The target is a bacterial histidine kinase.

Target sequence: MLKKILIVDDSPVARLILKKCLPQDRDFTFLDAGNGQEGVEIFEKENPDLVFMDLTMPVMNGMQALEIIKKKNNNALVIVVTADIQSKSLMEVAKLGALMVLKKPPTQEKAEKAIRKAEEAFSERGSI

Starting minibinder sequence: MTPEKRRELDELEREFFRLFRELLARDPRAKDEEVIKYQPEMIAYLRRNPGFMDPDDMEEQMRDAIAELKAWLAALAR

Structure prediction before any mutation:
């Protein structure tokens, strides 16, 4: 069951907004990271079931962090969260293996759909 | 996604490709993503991979893409 969620975003307000949009009837444990490097370190240490990754961050951006995470675990579930996405960025995010893209600001309905997609993918990884 | 949303996205996809072909015939720079930010490969990817982006967000992306092409075609008509 999907429980441990890492949220990587340099805005504490953005992280709070996303948390409030996620289904409240789940027993989620949240981990926070303020930049891509911190996100990678927490991913390695805590092995979260799902990562929400902002693309635009100082220090290490989300594209770099996504690439590192997927190289470490090709089955990692990463949802990219971003305010705007052009063809170049979208195609790279897709090539790197992101599960989906969620546009900022999230709504409760869209975040709920994103969680259902992640839960389906998580369940499929456990089915052998 | 609802059948209504699917039909709406299908119409937007047809419109985008029609406009892109028209623009490319007039200005081969349309293939350069530094010139035209929303490229056919992105649109095709989103349509072939439902669930990669919320249908409402996809609609917004596709309408923005069409607006970009219309602006370029209008500029060339001058």
């Amino acid at each position: 069951m999907l429980k441990k969620i890492l949220i990587v975003d340099d805005s504490p307000v953005a992280r709070l907004i996303l948390k409030k949009c996620l289904p409240q009837d789940r027993d989620f444990t949240f981990l926070d990271a303020g930049n891509g490097q911190e996100g990678v370190e927490i991913f390695e240490k805590e092995n979260p079931d799902l990562v929400f990754m902002d693309l635009t961050m100082p220090v290490m951006n989300g594209m770099q962090a996504l690439e590192i995470i997927k190289k470490k675990n090709n089955n990692a579930l990463v949802i990219v969260v971003t305010a705007d996405i052009q063809s170049k960025s979208l195609m790279e995010v897709a090539k790197l293996g992101a599960l989906m893209v969620l546009k900022k600001p999230p709504t409760q309905e869209k975040a709920e759909k994103a969680i259902r997609k992640a839960e389906e993918a998580f369940s499929e990884r456990g089915s052998i | 996604m609802t059948p209504e949303k699917r039909r709406e996205l299908d119409e937007l996809e047809r419109e985008f490709f029609r406009l892109f072909r028209e623009l490319l015939a007039r200005d081969p720079r349309a293939k350069d993503e530094e010139v035209i930010k929303y490229q056919p490969e992105m649109i095709a990817y989103l349509r072939r991979n439902p669930g990669f982006m919320d249908p409402d967000d996809m609609e917004e992306q596709m309408r923005d893409a069409i607006a970009e092409l219309k602006a370029w075609l209008a500029a060339l008509a001058r």

All structures and outcomes are computed rather than measured, with each effect inferred by comparing predicted interfaces.

## Design 1

Glu33Asp + Gln39Asp + Phe52Val + Asp56Ala is expected to be a much weaker binder than its parent, the starting sequence. It cannot be placed reliably on the target. In the parent, binder loop residue Phe52 lies against target Leu90, Ala94, Leu99, Met100 and Val101. Valine probably covers too little of this hydrophobic patch, although the other changes may contribute.

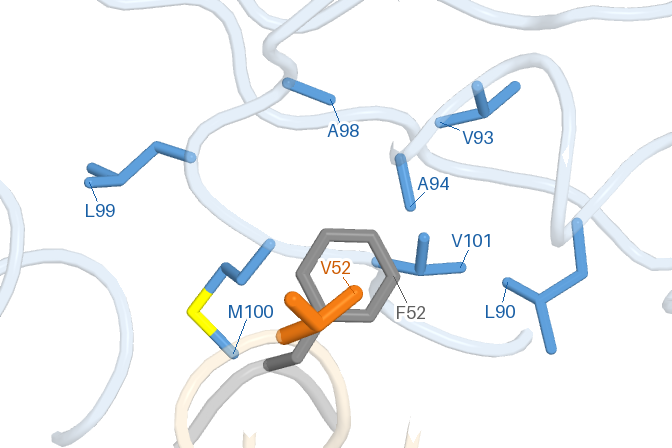
Phe52Val, with the old side chain in gray, the new one in orange, and target residues including Leu90, Ala94 and Val101 in blue. The close-ups each come from a single predicted structure, whose polar contacts are dashed; only those that persist from model to model count as bonds in the text.

## Design 2

Tyr45Trp + Leu46His + Asp57Asn + Gln61Ile is predicted to give a weaker binder. Trp45 retains tyrosine's contacts, but His46 loses target Leu90, Asn57 lacks the salt bridge to target Lys110, and Ile61 trades hydrogen bonds for packing. The missing charge pair is one plausible cause.

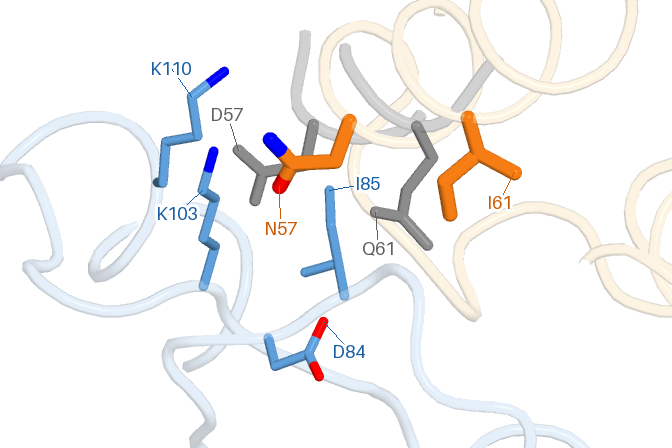
Asp57Asn + Gln61Ile near target Ile85, Lys103 and Lys110.

## Design 3

With Gln61Met, binding is expected to be essentially unchanged, and the parent stays. Gln61, in binder helix 4, hydrogen-bonds to the target's Lys103 and Ile85 backbone. Methionine instead rests against Ile85, which may compensate for the lost bonds.

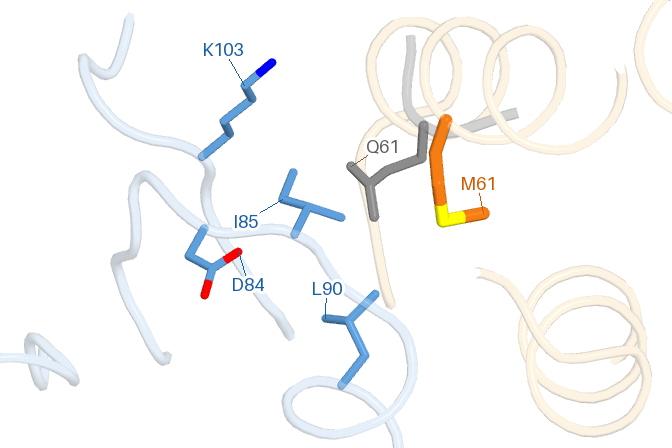
Gln61Met beside target Ile85 and Lys103.

## Design 4

Glu33Gln is expected to bind about as well as the parent and is not retained. Either side chain at this loop position touches target Lys88 without forming a salt bridge, so the charge appears dispensable.

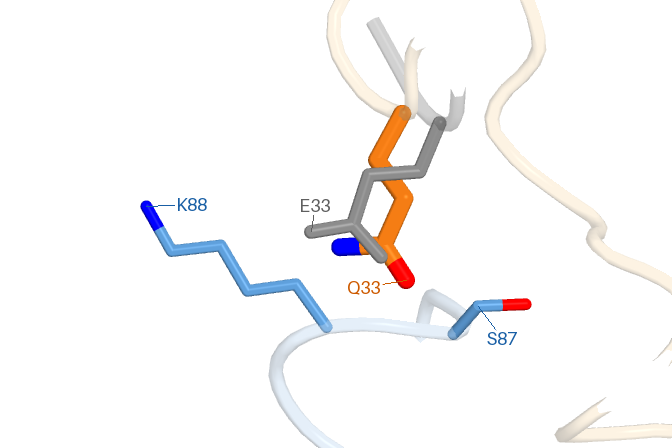
Glu33Gln with target Ser87 and Lys88.

## Design 5

Gln39Ile is expected to be a stronger binder and becomes the parent. This helix 3 position gives up a hydrogen bond to target Ser87 and now only grazes it. Elsewhere, binder Glu34 and Tyr38 gain contact with target Lys88, and binder Asp57 hydrogen-bonds to the backbone of target Lys103, while binder Lys37 and Leu46 lose contacts. The benefit may therefore come from a shift in how the binder sits.

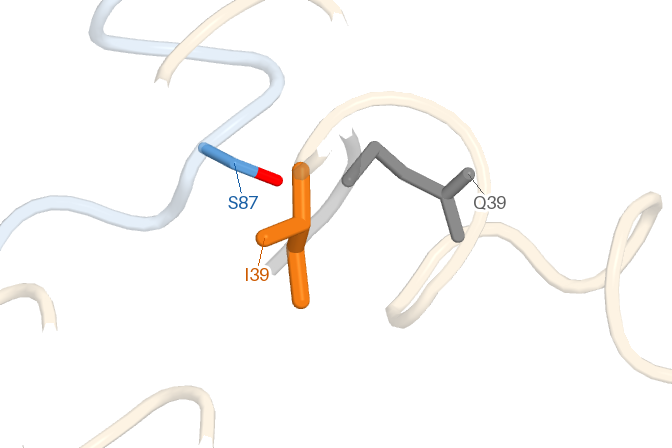
Gln39Ile next to target Ser87.

## Design 6

For Ile39Val + Met53Arg + Asp56Leu + Asp57Gly, the prediction is a much weaker binder, with no dependable bound arrangement. Arginine puts a charge where binder Met53 met the target's nonpolar Leu90 and Val101. Gly57 removes the acid paired with target Lys110 and may loosen helix 4. Either could be costly, but neither is tested alone.

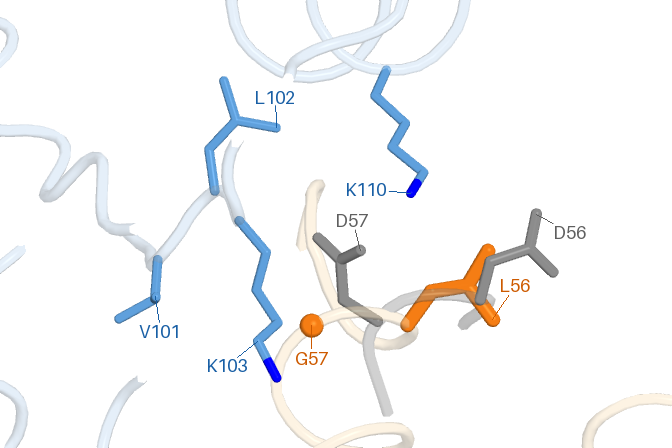
Asp56Leu + Asp57Gly overlaid on the parent's pose, near target Lys103 and Lys110.

## Design 7

Met42His is expected to make a weaker binder. Histidine touches the same target residues from helix 3, Ser87, Leu90 and Met91, but its rigid, polar ring probably suits this largely nonpolar surface less well. Binder Phe52 also loses target Leu90, and binder Met53 shifts from target Val101 to Ile85.

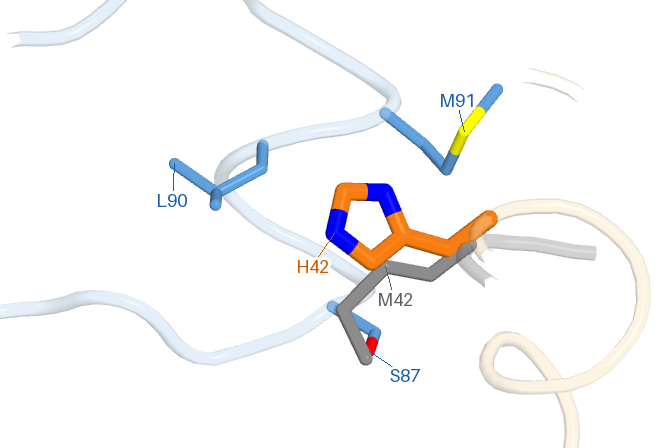
Met42His against target Ser87, Leu90 and Met91.

## Design 8

Met58Gln leaves predicted binding about the same and is not carried forward. Neither side chain at this helix 4 position engages the target consistently. Binder Asp64 no longer lies close to the like-charged target Asp84, but that brings no evident gain.

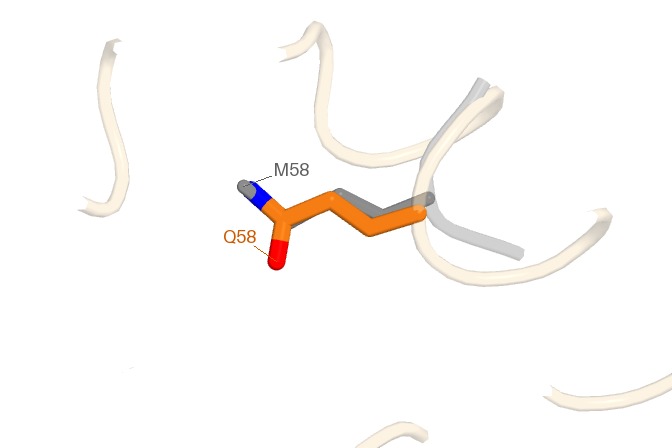
Met58Gln, with no target residue near enough to draw.

## Design 9

Glu34Tyr + Met42Trp + Phe52Tyr + Gln61Glu is expected to be a far weaker binder. Tyr34 forfeits the salt bridge to target Lys88, and Trp42 loses target Met91. Tyr52 hydrogen-bonds to the backbone of target Ala94 but leaves Leu90. Glu61 pairs with target Lys103, yet also approaches the target's acidic Asp84. Lost contacts and repulsion may together outweigh the new bonds.

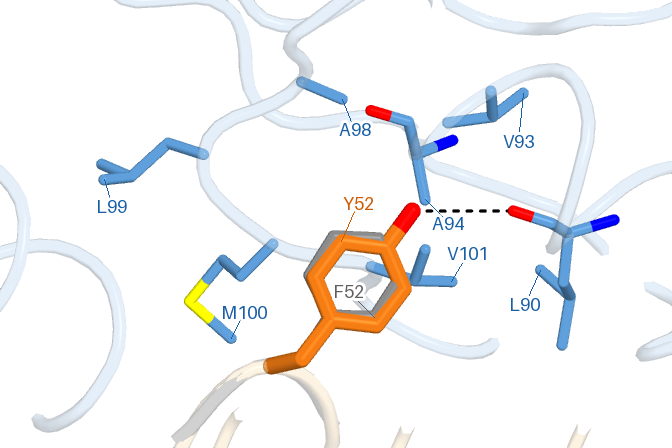
Phe52Tyr among target Leu90, Ala94, Leu99, Met100 and Val101.

## Design 10

Ile39Met + Met42Leu + Asp56Glu + Asp64Asn is predicted to be a stronger binder, and all four changes pass into the new parent. Met39 makes fuller contact with target Ser87, while Leu42 preserves the packing against target Ser87, Leu90 and Met91. In helix 4, the longer Glu56 forms a salt bridge with target Lys110, which aspartate scarcely reached, and Asn64 removes a negative charge near target Asp84. Binder Tyr38 also gains contact with target Met91, although binder Phe52 loses target Leu90. Better charge matching and packing are both plausible explanations, and no single change can take the credit.

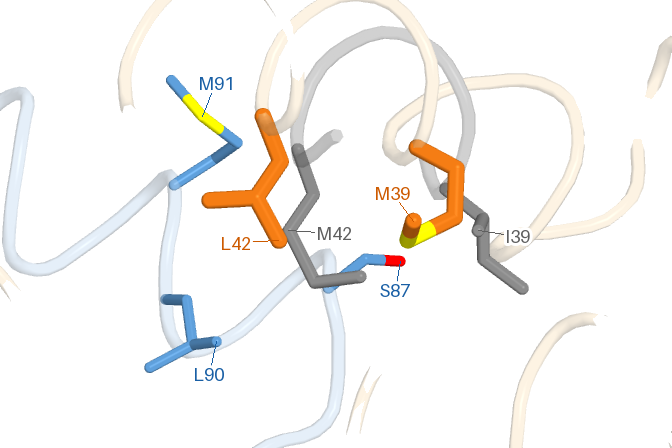
Met42Leu + Ile39Met facing target Ser87, Leu90 and Met91.

## Design 11

From Tyr38Asn + Met39Phe + Met53Phe + Gln61Ala, a weaker binder is expected. Asn38 no longer reaches target Met91, and Ala61 loses the hydrogen bond to the backbone of target Ile85. The salt bridge from binder Asp54 to target Lys113 also disappears. The new phenylalanines maintain or extend their positions' contacts, apparently without offsetting these losses.

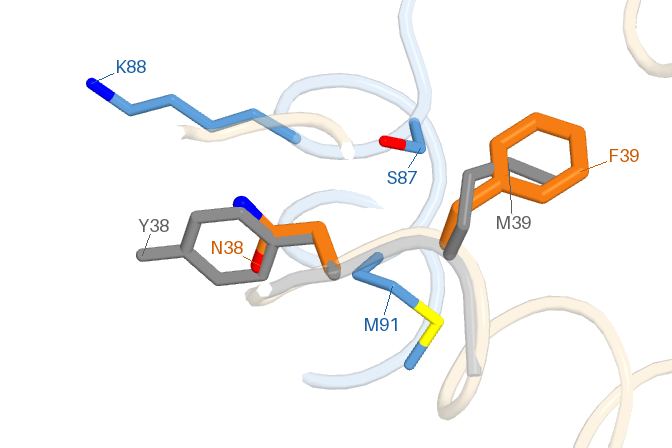
Tyr38Asn + Met39Phe near target Ser87, Lys88 and Met91.

## Design 12

Met39Arg alone is expected to produce a much weaker binder. Arginine hydrogen-bonds to target Ser87, but binder Glu34, Tyr38 and Met53 lose packing against target Lys88, Met91 and Ile85, respectively. Together with Gln39Ile, this suggests that a nonpolar residue here seats the binder better than a polar one bonded to Ser87.

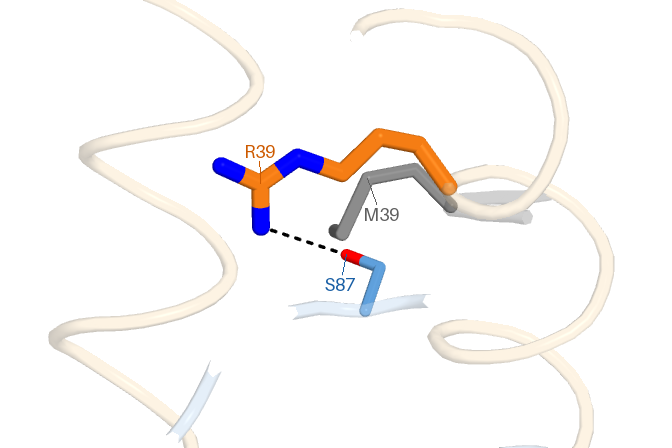
Met39Arg beside target Ser87.

## Design 13

With Asp54Glu, the design is predicted to be a weaker binder. This loop residue still touches target Lys110 and pairs with target Lys113, so its own contacts do not explain the result. Farther away, binder Met39 loses its packing against target Ser87.

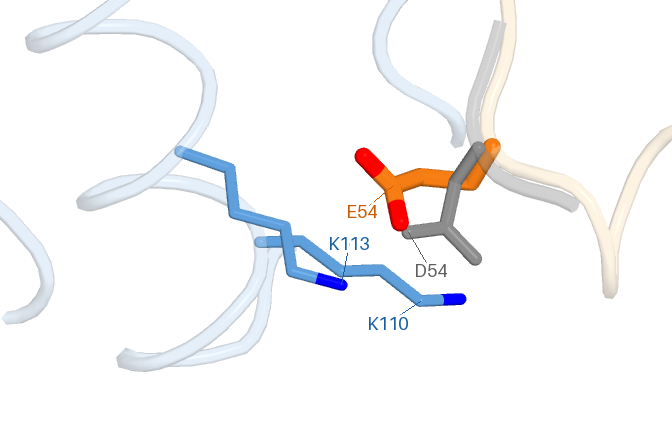
Asp54Glu with target Lys110 and Lys113.

## Design 14

Gly51Asn is expected to be neither a stronger nor a weaker binder, so the parent is kept. The loop glycine only brushes target Met100 and Lys117. Asparagine settles against Lys117, a contact that seems to add little.

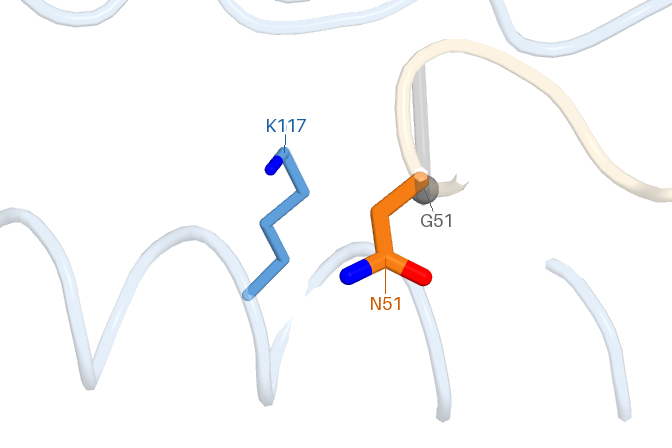
Gly51Asn next to target Lys117.

## Design 15

Asp54Gln is expected to yield a weaker binder. Glutamine adds contact with target Met100 and a hydrogen bond to the backbone of target Lys110, but cannot form the salt bridge to target Lys113. Since glutamate keeps the charge and also falls short, this position probably favors both aspartate's charge and its short reach.

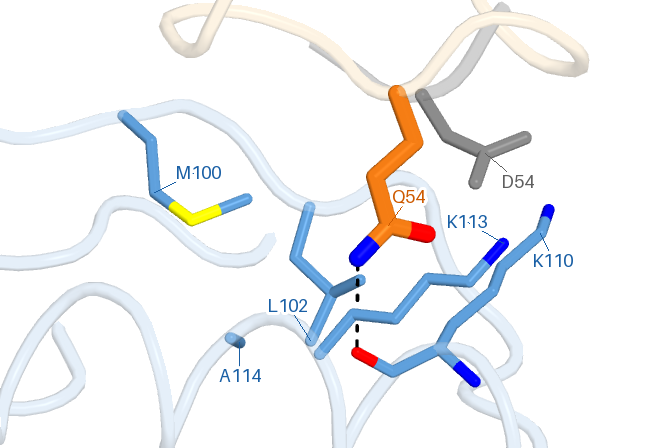
Asp54Gln near target Met100, Lys110 and Lys113.

## Design 16

Leu42Phe + Gly51Met + Asp57Tyr + Gln61Phe is predicted to be a far weaker binder. Phe42 loses target Ser87, while Met51, Tyr57 and Phe61 find new packing. However, the salt bridges from binder positions 57 and 54 to target Lys110 and Lys113 are gone, as is the hydrogen bond from position 61 to target Ile85. Added bulk seems a poor substitute for these polar interactions, though the changes cannot be separated.

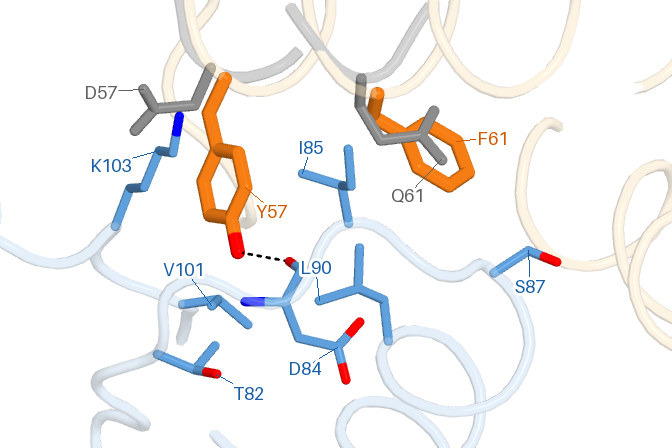
Asp57Tyr + Gln61Phe among target Asp84, Ile85, Leu90, Val101 and Lys103.

## Design 17

For Leu42Val, the expectation is a weaker binder. Valine still meets target Ser87, Leu90 and Met91, but binder Glu34 loses its salt bridge to target Lys88, and binder Tyr38 and Met39 lose packing. The shorter, beta-branched side chain may alter how helix 3 lies on the target.

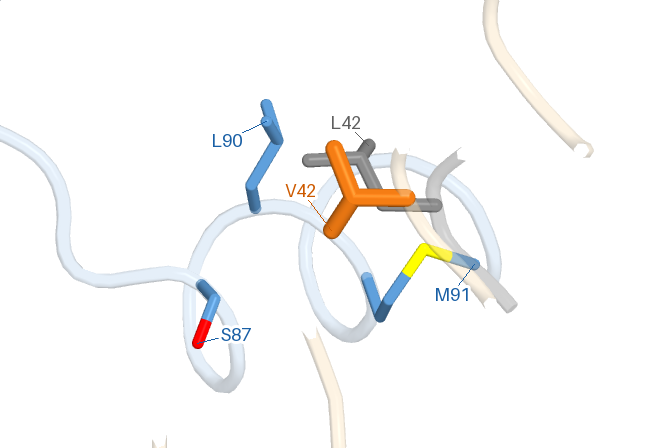
Leu42Val against target Ser87, Leu90 and Met91.

## Final design

Design 10 is the best overall and is expected to be a much stronger binder than the starting sequence, from which it differs by Gln39Met + Met42Leu + Asp56Glu + Asp64Asn.

Final sequence: MTPEKRRELDELEREFFRLFRELLARDPRAKDEEVIKYMPELIAYLRRNPGFMDPEDMEEQMRNAIAELKAWLAALAR

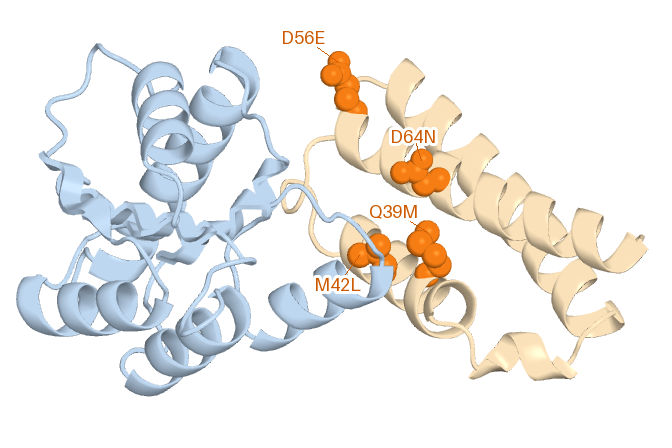
The final complex, with the target in pale blue, the binder in pale orange, and side chains that differ from the start as orange spheres.

The predictions favor a hydrophobic center bordered by acidic residues. Binder Tyr38, Leu42 and Tyr45 cover the target helix from Ser87 to Ala94, and binder Met53 meets target Ile85 and Leu90. Binder Phe52 lies against target Ala94 and Leu99 to Val101, pairing its backbone with that of Val101. Position 42 prefers leucine or methionine, and position 39 a nonpolar residue such as isoleucine or methionine.

Around this center, binder Glu34, Glu41, Asp54 and Glu60 pair with target Lys88, Lys95, Lys113 and Lys103, respectively, while binder Glu56 and Asp57 share target Lys110. Binder positions 33, 51, 58 and 61 tolerate the single changes tried. The predictions argue against arginine at 39, histidine or valine at 42, and glutamate or glutamine at 54. Replacing binder Phe52 or Asp57 also looks unfavorable, although that evidence comes only from combined changes.